The starting design is an 85-residue minibinder modelled against a PqqD family protein from an Acidobacteriota bacterium. It lays one strand alongside a target strand and rests a helix on the neighbouring sheet surface.

Target sequence: MYMQRQGLSTGEDQNAYRRSSAVVSRHISGETLVVPIRGKVGDLASIYSFNETGSVLWAALEHPASLESLTSLLCQSFDVGWDDARRDAQAFVQEIKSAGLLTAA

Starting binder sequence: RRLLEEDGRIVVVLTYEDEDGEYELVLYAEEAVPGVRRLPLMKYEEVEEEIEELEEEGVPVIYVAISSEDPEDELVDKIAEELFQ

The predicted pose of the binder on its target:
């Protein structure tokens, strides 16, 4: 992906996210393990596991995605209403963003 | 209700060795948000008593041997096999 100077986003573009390249992840039996790779063992603070829902969101974040598109994906992938899906997608994004697993796209 | 939203308690002990010596490191699962379990990495010696209490309560304790020589993707596979069995 190429960084561009016109990326001074306004409106909805500043809400797009993608997964960090500084992690290793493995998808097993519908779940996902994510290990941040920061060089030394002393820099490893946590690892993460995602259930089926989190795994779907994580896979979609291989490419830039907005909260709205992630919400729609949950509604398409599971038997869940929009409001619940949005709450879950927002919480997921906030948690893994604060953990350093996402970057702004 | 989802399965992972109900299952919160597992302890993973990583036995790790590098040029500074051998370490026992602990990952203790805590629920963060729906769909995400965070396992903070702690030194075994700092939480040994808490782990013993959890084990007496019936919380699974899983041991995974890792090495600084392991390729990063093999390390992830070793941990994932024990967590998602």
């Amino acid at each position: 992906m190429y960084m561009q100077r016109q990326g001074l986003s306004t409106g909805e573009d500043q809400n797009a996210y993608r997964r960090s390249s500084a992690v290793v992840s493995r998808h097993i039996s519908g779940e996902t393990l994510v290990v941040p790779i920061r060089g030394k063992v002393g820099d490893l603070a946590s690892i993460y596991s995602f259930n089926e829902t989190g795994s779907v969101l994580w896979a979609a974040l291989e490419h830039p995605a907005s909260l709205e598109s992630l919400t729609s994906l949950l509604c398409q992938s599971f038997d869940v209403g929009w409001d619940d899906a949005r709450r879950d997608a927002q919480a997921f994004v906030q948690e893994i963003k604060s953990a350093g697993l996402l970057t702004a796209a | 209700r989802r399965l992972l939203e109900e299952d919160g308690r597992i302890v993973v002990v990583l036995t790790y060795e590098d040029e500074d010596g051998e370490y026992e490191l602990v990952l203790y699962a805590e629920e963060a948000v729906p769909g995400v379990r965070r396992l903070p990495l702690m030194k075994y010696e700092e939480v040994e008593e808490e782990i013993e209490e959890l084990e007496e309560e019936g919380v699974p304790v899983i041991y995974v041997a890792i090495s600084s020589e392991d390729p990063e993707d093999e390390l992830v596979d070793k941990i994932a096999e024990e967590l998602f069995q």

Along the binder's third strand and the loop before it, G35, R37, L39 and L41 form backbone hydrogen bonds with target N51, S49, I47 and A45, respectively. On its second helix, V76 and I79 cover a hydrophobic patch around target L33, and D77 forms a salt bridge with target R26. Every structure and change in binding here comes from computation, not experiment. Each design is compared with the parent sequence, the best one so far.

L27N/L41A is expected to reduce affinity. In the parent, L27 touches target I47, and L41 lies against target L44 and A45. The variant has no reliable pose, but a polar amide and a small methyl group plausibly cover this hydrophobic surface less well.

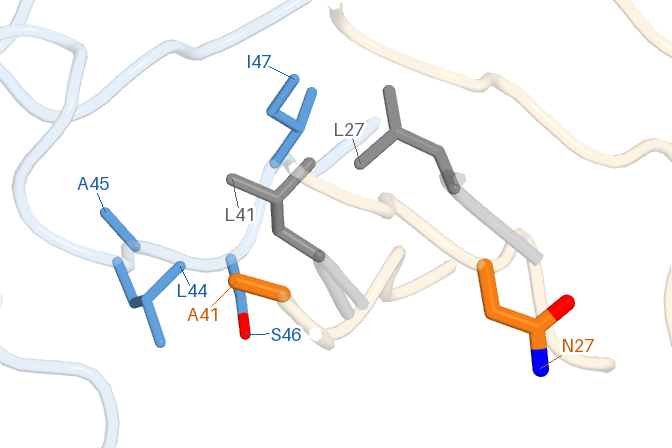
L27N/L41A near target L44, A45 and I47, with old side chains in gray, new ones in orange and target residues in blue. Each close-up shows one of several predicted models, with close polar atoms joined by dashes; some don't hold up in repeat predictions, and the text doesn't count them.

R37F/V76A underperforms in silico. Binder R37 pairs with target S49 through its backbone, while V76 contacts target V24, R26, L33 and V35. The variant cannot be placed with confidence, so neither substitution can be singled out.

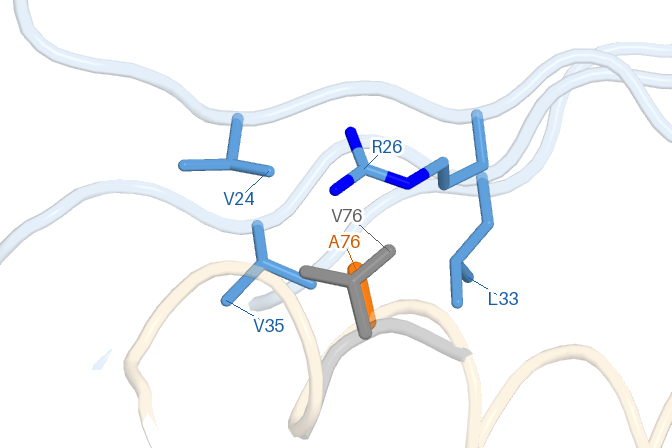
V76A beside target V24, R26, L33 and V35.

R38L/D73W is expected to be a weaker binder. The parent's R38 hydrogen-bonds to target S46 and leans on Y48, whereas D73 only grazes target R26. Leucine cannot make a side-chain hydrogen bond, a possible cost, though the new pose is uncertain.

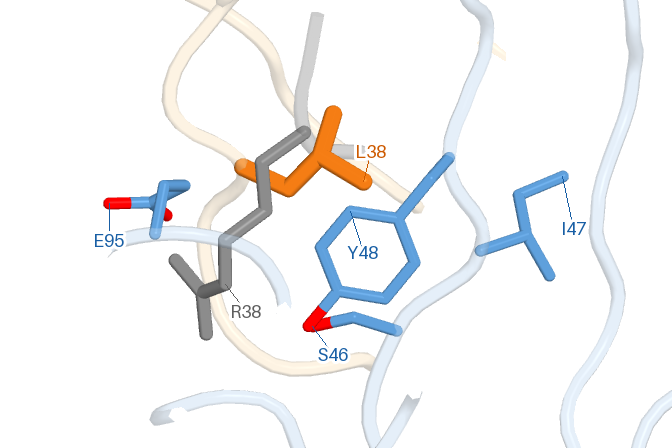
R38L laid onto the earlier pose, near target S46, Y48 and E95.

With E72V/V76A, predicted affinity is essentially unchanged. Binder position 72 trades target I37 for V35, and A76 keeps only V35 of the valine's former partners. Binder R37 gains a salt bridge to target E31, perhaps offsetting the lost packing. The parent stays.

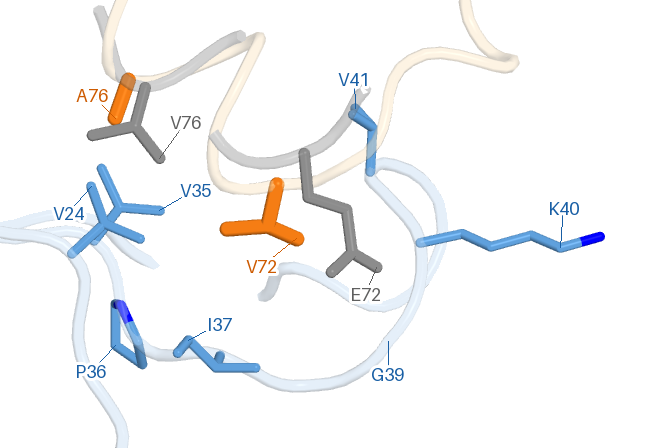
E72V/V76A near target V24, V35 and I37, with the old binder overlaid on the new pose.

L27F/S68E outperforms the parent in silico. Where leucine touched only target I47, F27 spreads across L44, S46 and I47. Binder position 68 makes no lasting contact before or after, so the broad aromatic ring is the likelier contributor, although it is not tested alone. Both substitutions enter the parent sequence.

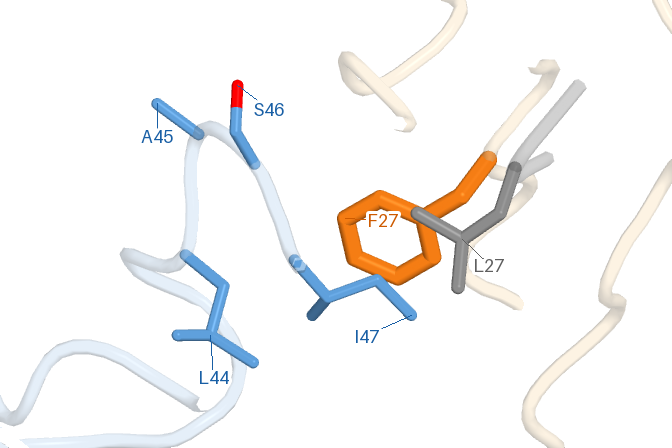
L27F beside target L44, A45, S46 and I47.

L4V/G35E/D77N/A80G is expected to reduce affinity sharply. Binder E35 keeps the backbone bond to target N51 but brings a negative charge close to target D88. N77 replaces the salt bridge to target R26 with a hydrogen bond, V4 loses target T53 and D88, and G80 gives up most of alanine's packing. Repulsion and thinner coverage may both contribute.

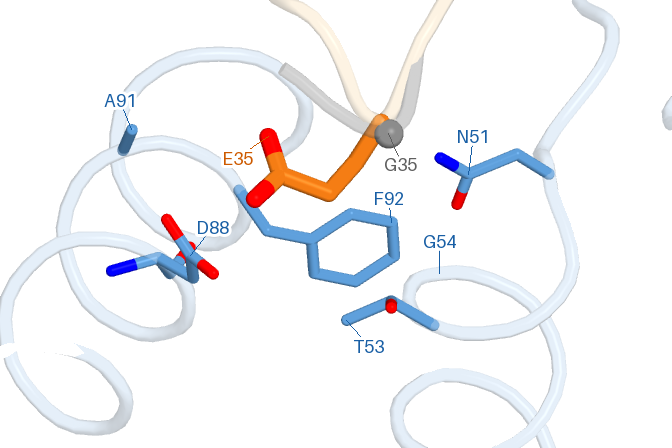
G35E among target N51, T53, D88 and F92.

L25R/V33T/L39R/D77H underperforms by a wide margin in silico. In the parent, L25 contacts target V41, V33 meets target A91 and E95, and L39 rests on target I47 and Y48. No dependable pose emerges, but the design makes these nonpolar side chains charged or polar and removes the acid facing target R26, any of which could hurt.

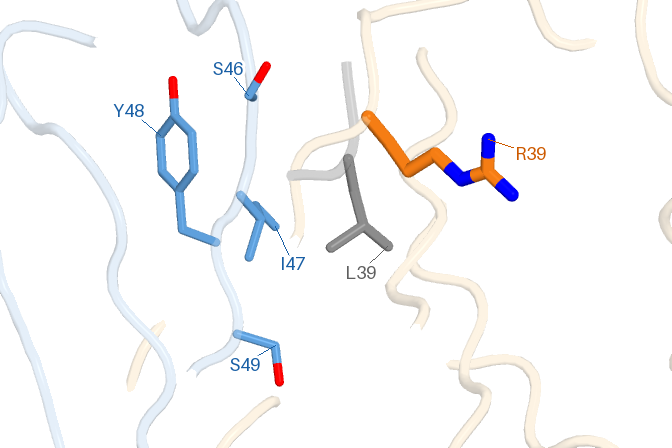
L39R near target S46, I47, Y48 and S49.

I66E/V76W/E81I/F84N is expected to be a much weaker binder. F84 lay across target E31, T32, L33 and S49, whereas N84 only hydrogen-bonds to target S29. Binder E66 puts a charge against hydrophobic target V41, W76 contacts target R26 instead of V35, and I81 makes no steady contact. Losing the aromatic packing is one of several possible causes.

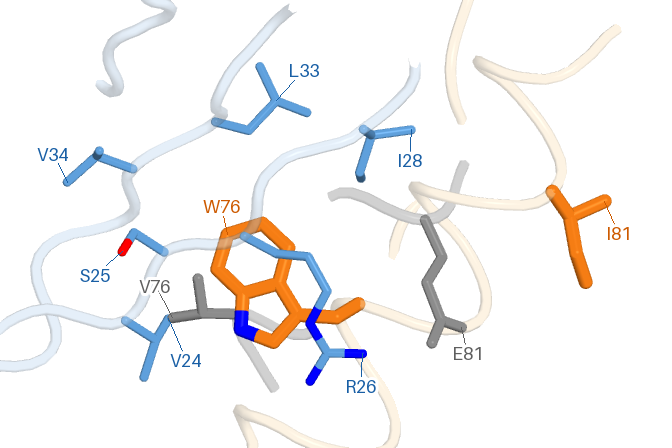
V76W/E81I near target V24, R26, I28 and L33, with the old binder overlaid on the new pose.

E72N/V76K is expected to reduce affinity greatly. Binder K76 leaves the patch of target V24, L33 and V35 that valine covered, and N72 keeps target V24 but loses I37. The pose shifts, and binder D77 loses its salt bridge. A charged lysine probably suits this oily surface poorly.

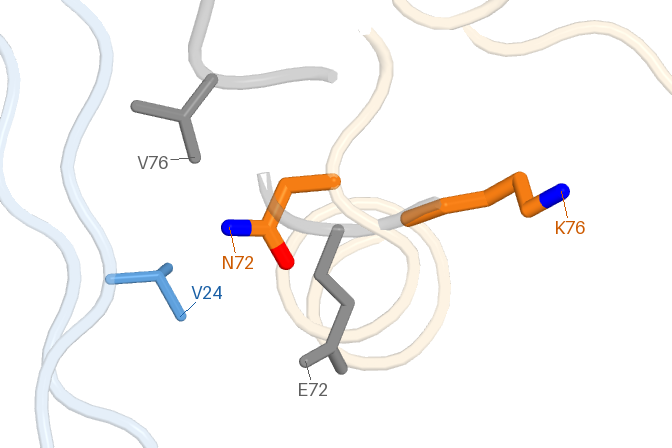
E72N/V76K near target V24, with the old binder overlaid on the new pose.

V33L/L39F underperforms in silico. Both larger side chains keep their target partners, A91 and E95 for L33, and I47 and Y48 for F39. Further along, binder L41 loses its backbone bond to target A45, so the extra bulk may disturb strand pairing in this parent.

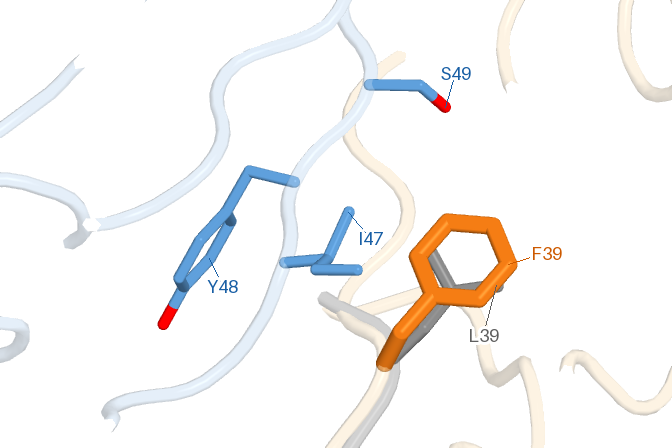
L39F beside target I47, Y48 and S49.

Y16L/F84M is expected to be a far weaker binder. L16 still reaches target V41, but M84 leaves the phenylalanine's site around target L33 and merely brushes I28 and S29. This again suggests that the ring at 84 matters, though losing the tyrosine may count too.

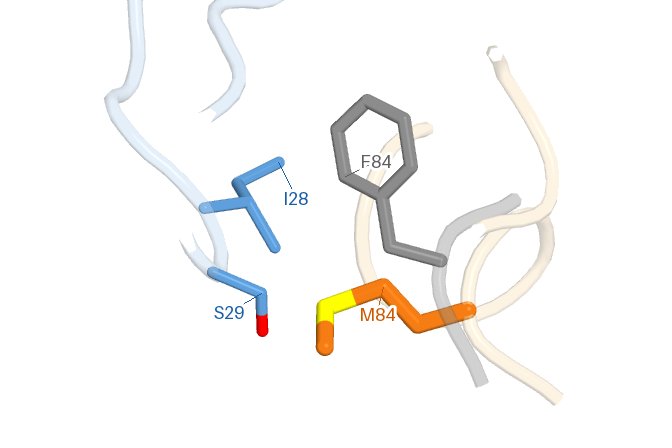
F84M near target I28 and S29, with the old binder overlaid on the new pose.

L39F/P40E/L41R/D73E is expected to enhance affinity greatly. Binder R41 retains the backbone bond to target A45 and adds hydrogen bonds to the backbone of target G42 and L44, a job suited to arginine's long reach and multiple donors. F39 stays on target I47 but loses Y48, while E40 and E73 make only glancing contacts.

The arginine is an appealing explanation, and removing a proline may also help the strand, but neither is isolated. All four substitutions are carried forward, including L39F, which earlier appeared in a losing design.

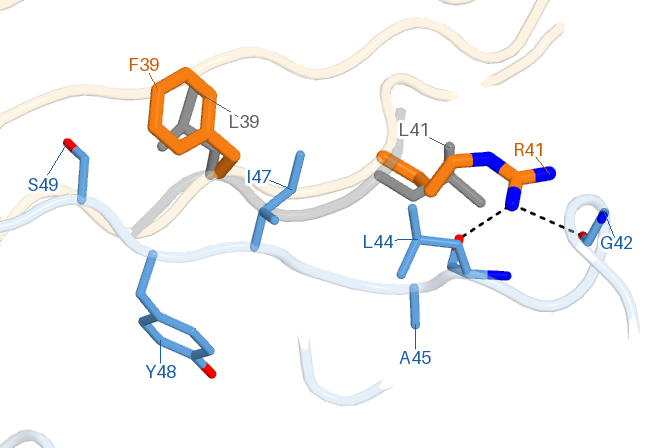
L39F/L41R with target G42, L44, A45 and I47.

S67D/E72V performs about like the parent in silico. Binder position 67 stays clear of the target, and position 72 exchanges target I37 for V24, apparently an even trade. Neither substitution is kept.

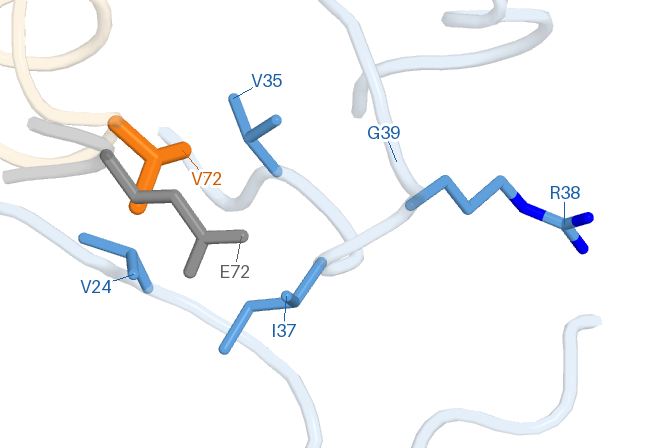
E72V near target V24, V35 and I37.

E72V/V76A, repeated on the current parent, is expected to enhance affinity. Binder V72 now spans target V24, V35 and I37, where glutamate touched only I37. A76 retains target V35 and gives up V24 and R26. The smaller residue may let V72 settle onto the patch. Since this pair was neutral earlier, its benefit seems to depend on the intervening substitutions. Both join the parent sequence.

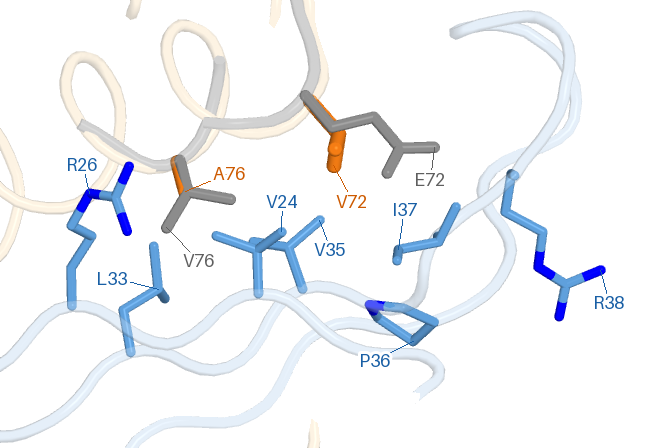
E72V/V76A beside target V24, R26, V35 and I37.

R41I/V72W underperforms heavily in silico. Binder I41 still touches target A45 but loses the hydrogen bonds to G42, L44 and A45. W72 leaves target V24 and extends to K40, V41 and L44, while binder L25 loses target V41 and G42. The added bulk apparently fails to compensate and may itself be disruptive.

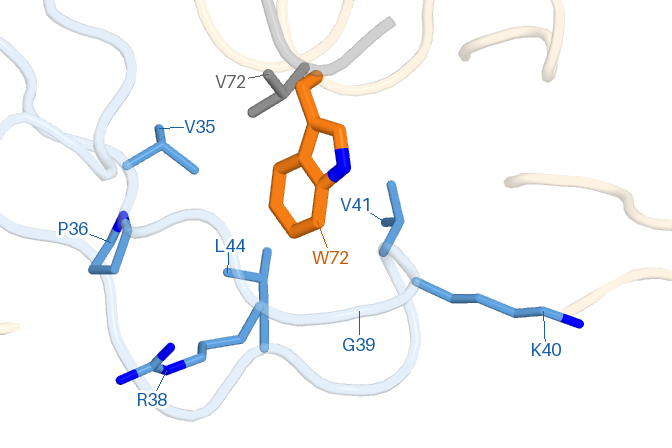
V72W among target V35, K40, V41 and L44.

R37E/D77Y is expected to be a much weaker binder. Tyrosine removes the charge that paired with target R26. Binder R37 bonds to target S49 through its backbone but approaches target E31 in some designs, so a glutamate there could be repelled. Without a trustworthy pose, both ideas remain tentative.

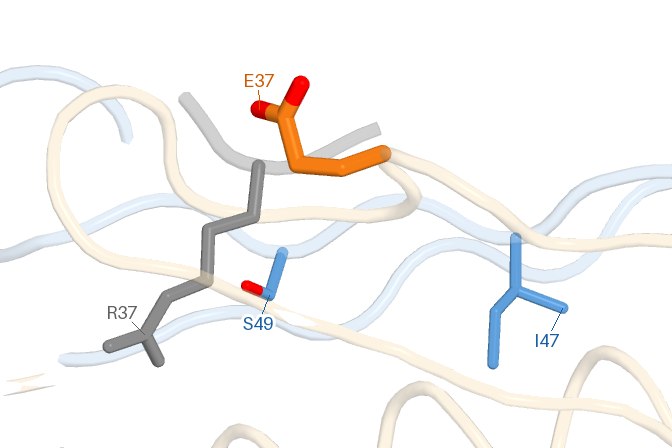
R37E laid onto the earlier pose, near target I47 and S49.

Y44E/E69D leaves predicted affinity about the same. Neither binder position engages the target before or after, which fits the result, and the parent is retained.

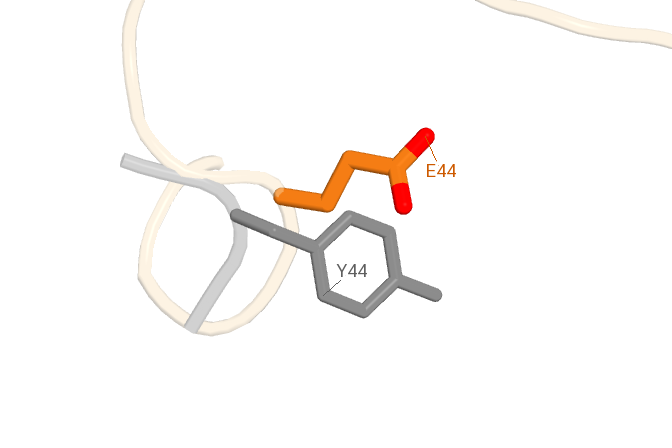
Y44E, with no target residue close enough to draw.

The best design overall carries L27F/L39F/P40E/L41R/S68E/E72V/D73E/V76A. It is expected to be a much stronger binder than the starting design, and its interface is modelled with confidence.

Final binder sequence: RRLLEEDGRIVVVLTYEDEDGEYELVFYAEEAVPGVRRFERMKYEEVEEEIEELEEEGVPVIYVAISEEDPVEELADKIAEELFQ

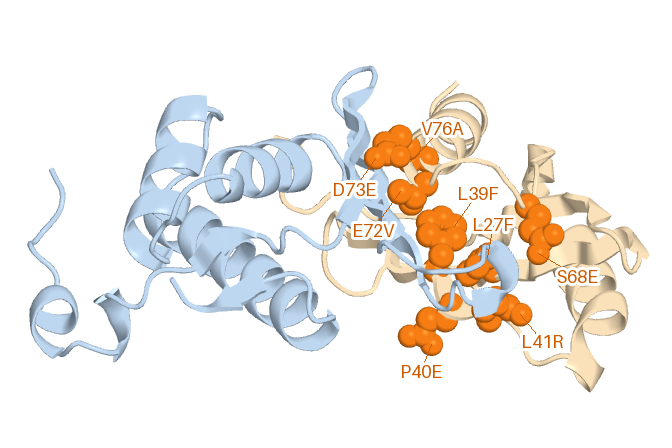
The final complex, with the target in pale blue, the binder in pale orange and changed side chains as orange spheres.

For this target, the predictions favor a binder whose backbone at 35, 37, 39 and 41 pairs with target N51, S49, I47 and A45. They favor arginine at 41 to reach the backbone of target G42 and L44, phenylalanine at 27 over target L44 to S46, and a hydrophobic residue at 39 against target I47. On the helix, the preferred set is compact nonpolar residues at 72 and 76 for target V24, V35 and I37, aspartate at 77 for target R26, and phenylalanine at 84 beside target L33.

Because substitutions come in groups, the warnings are inferences. The predictions disfavor charges at the binder's hydrophobic positions 25, 39 and 76, acids at 35 and 37, tryptophan at 72 or 76, and losing either the D77 salt bridge or the F84 ring.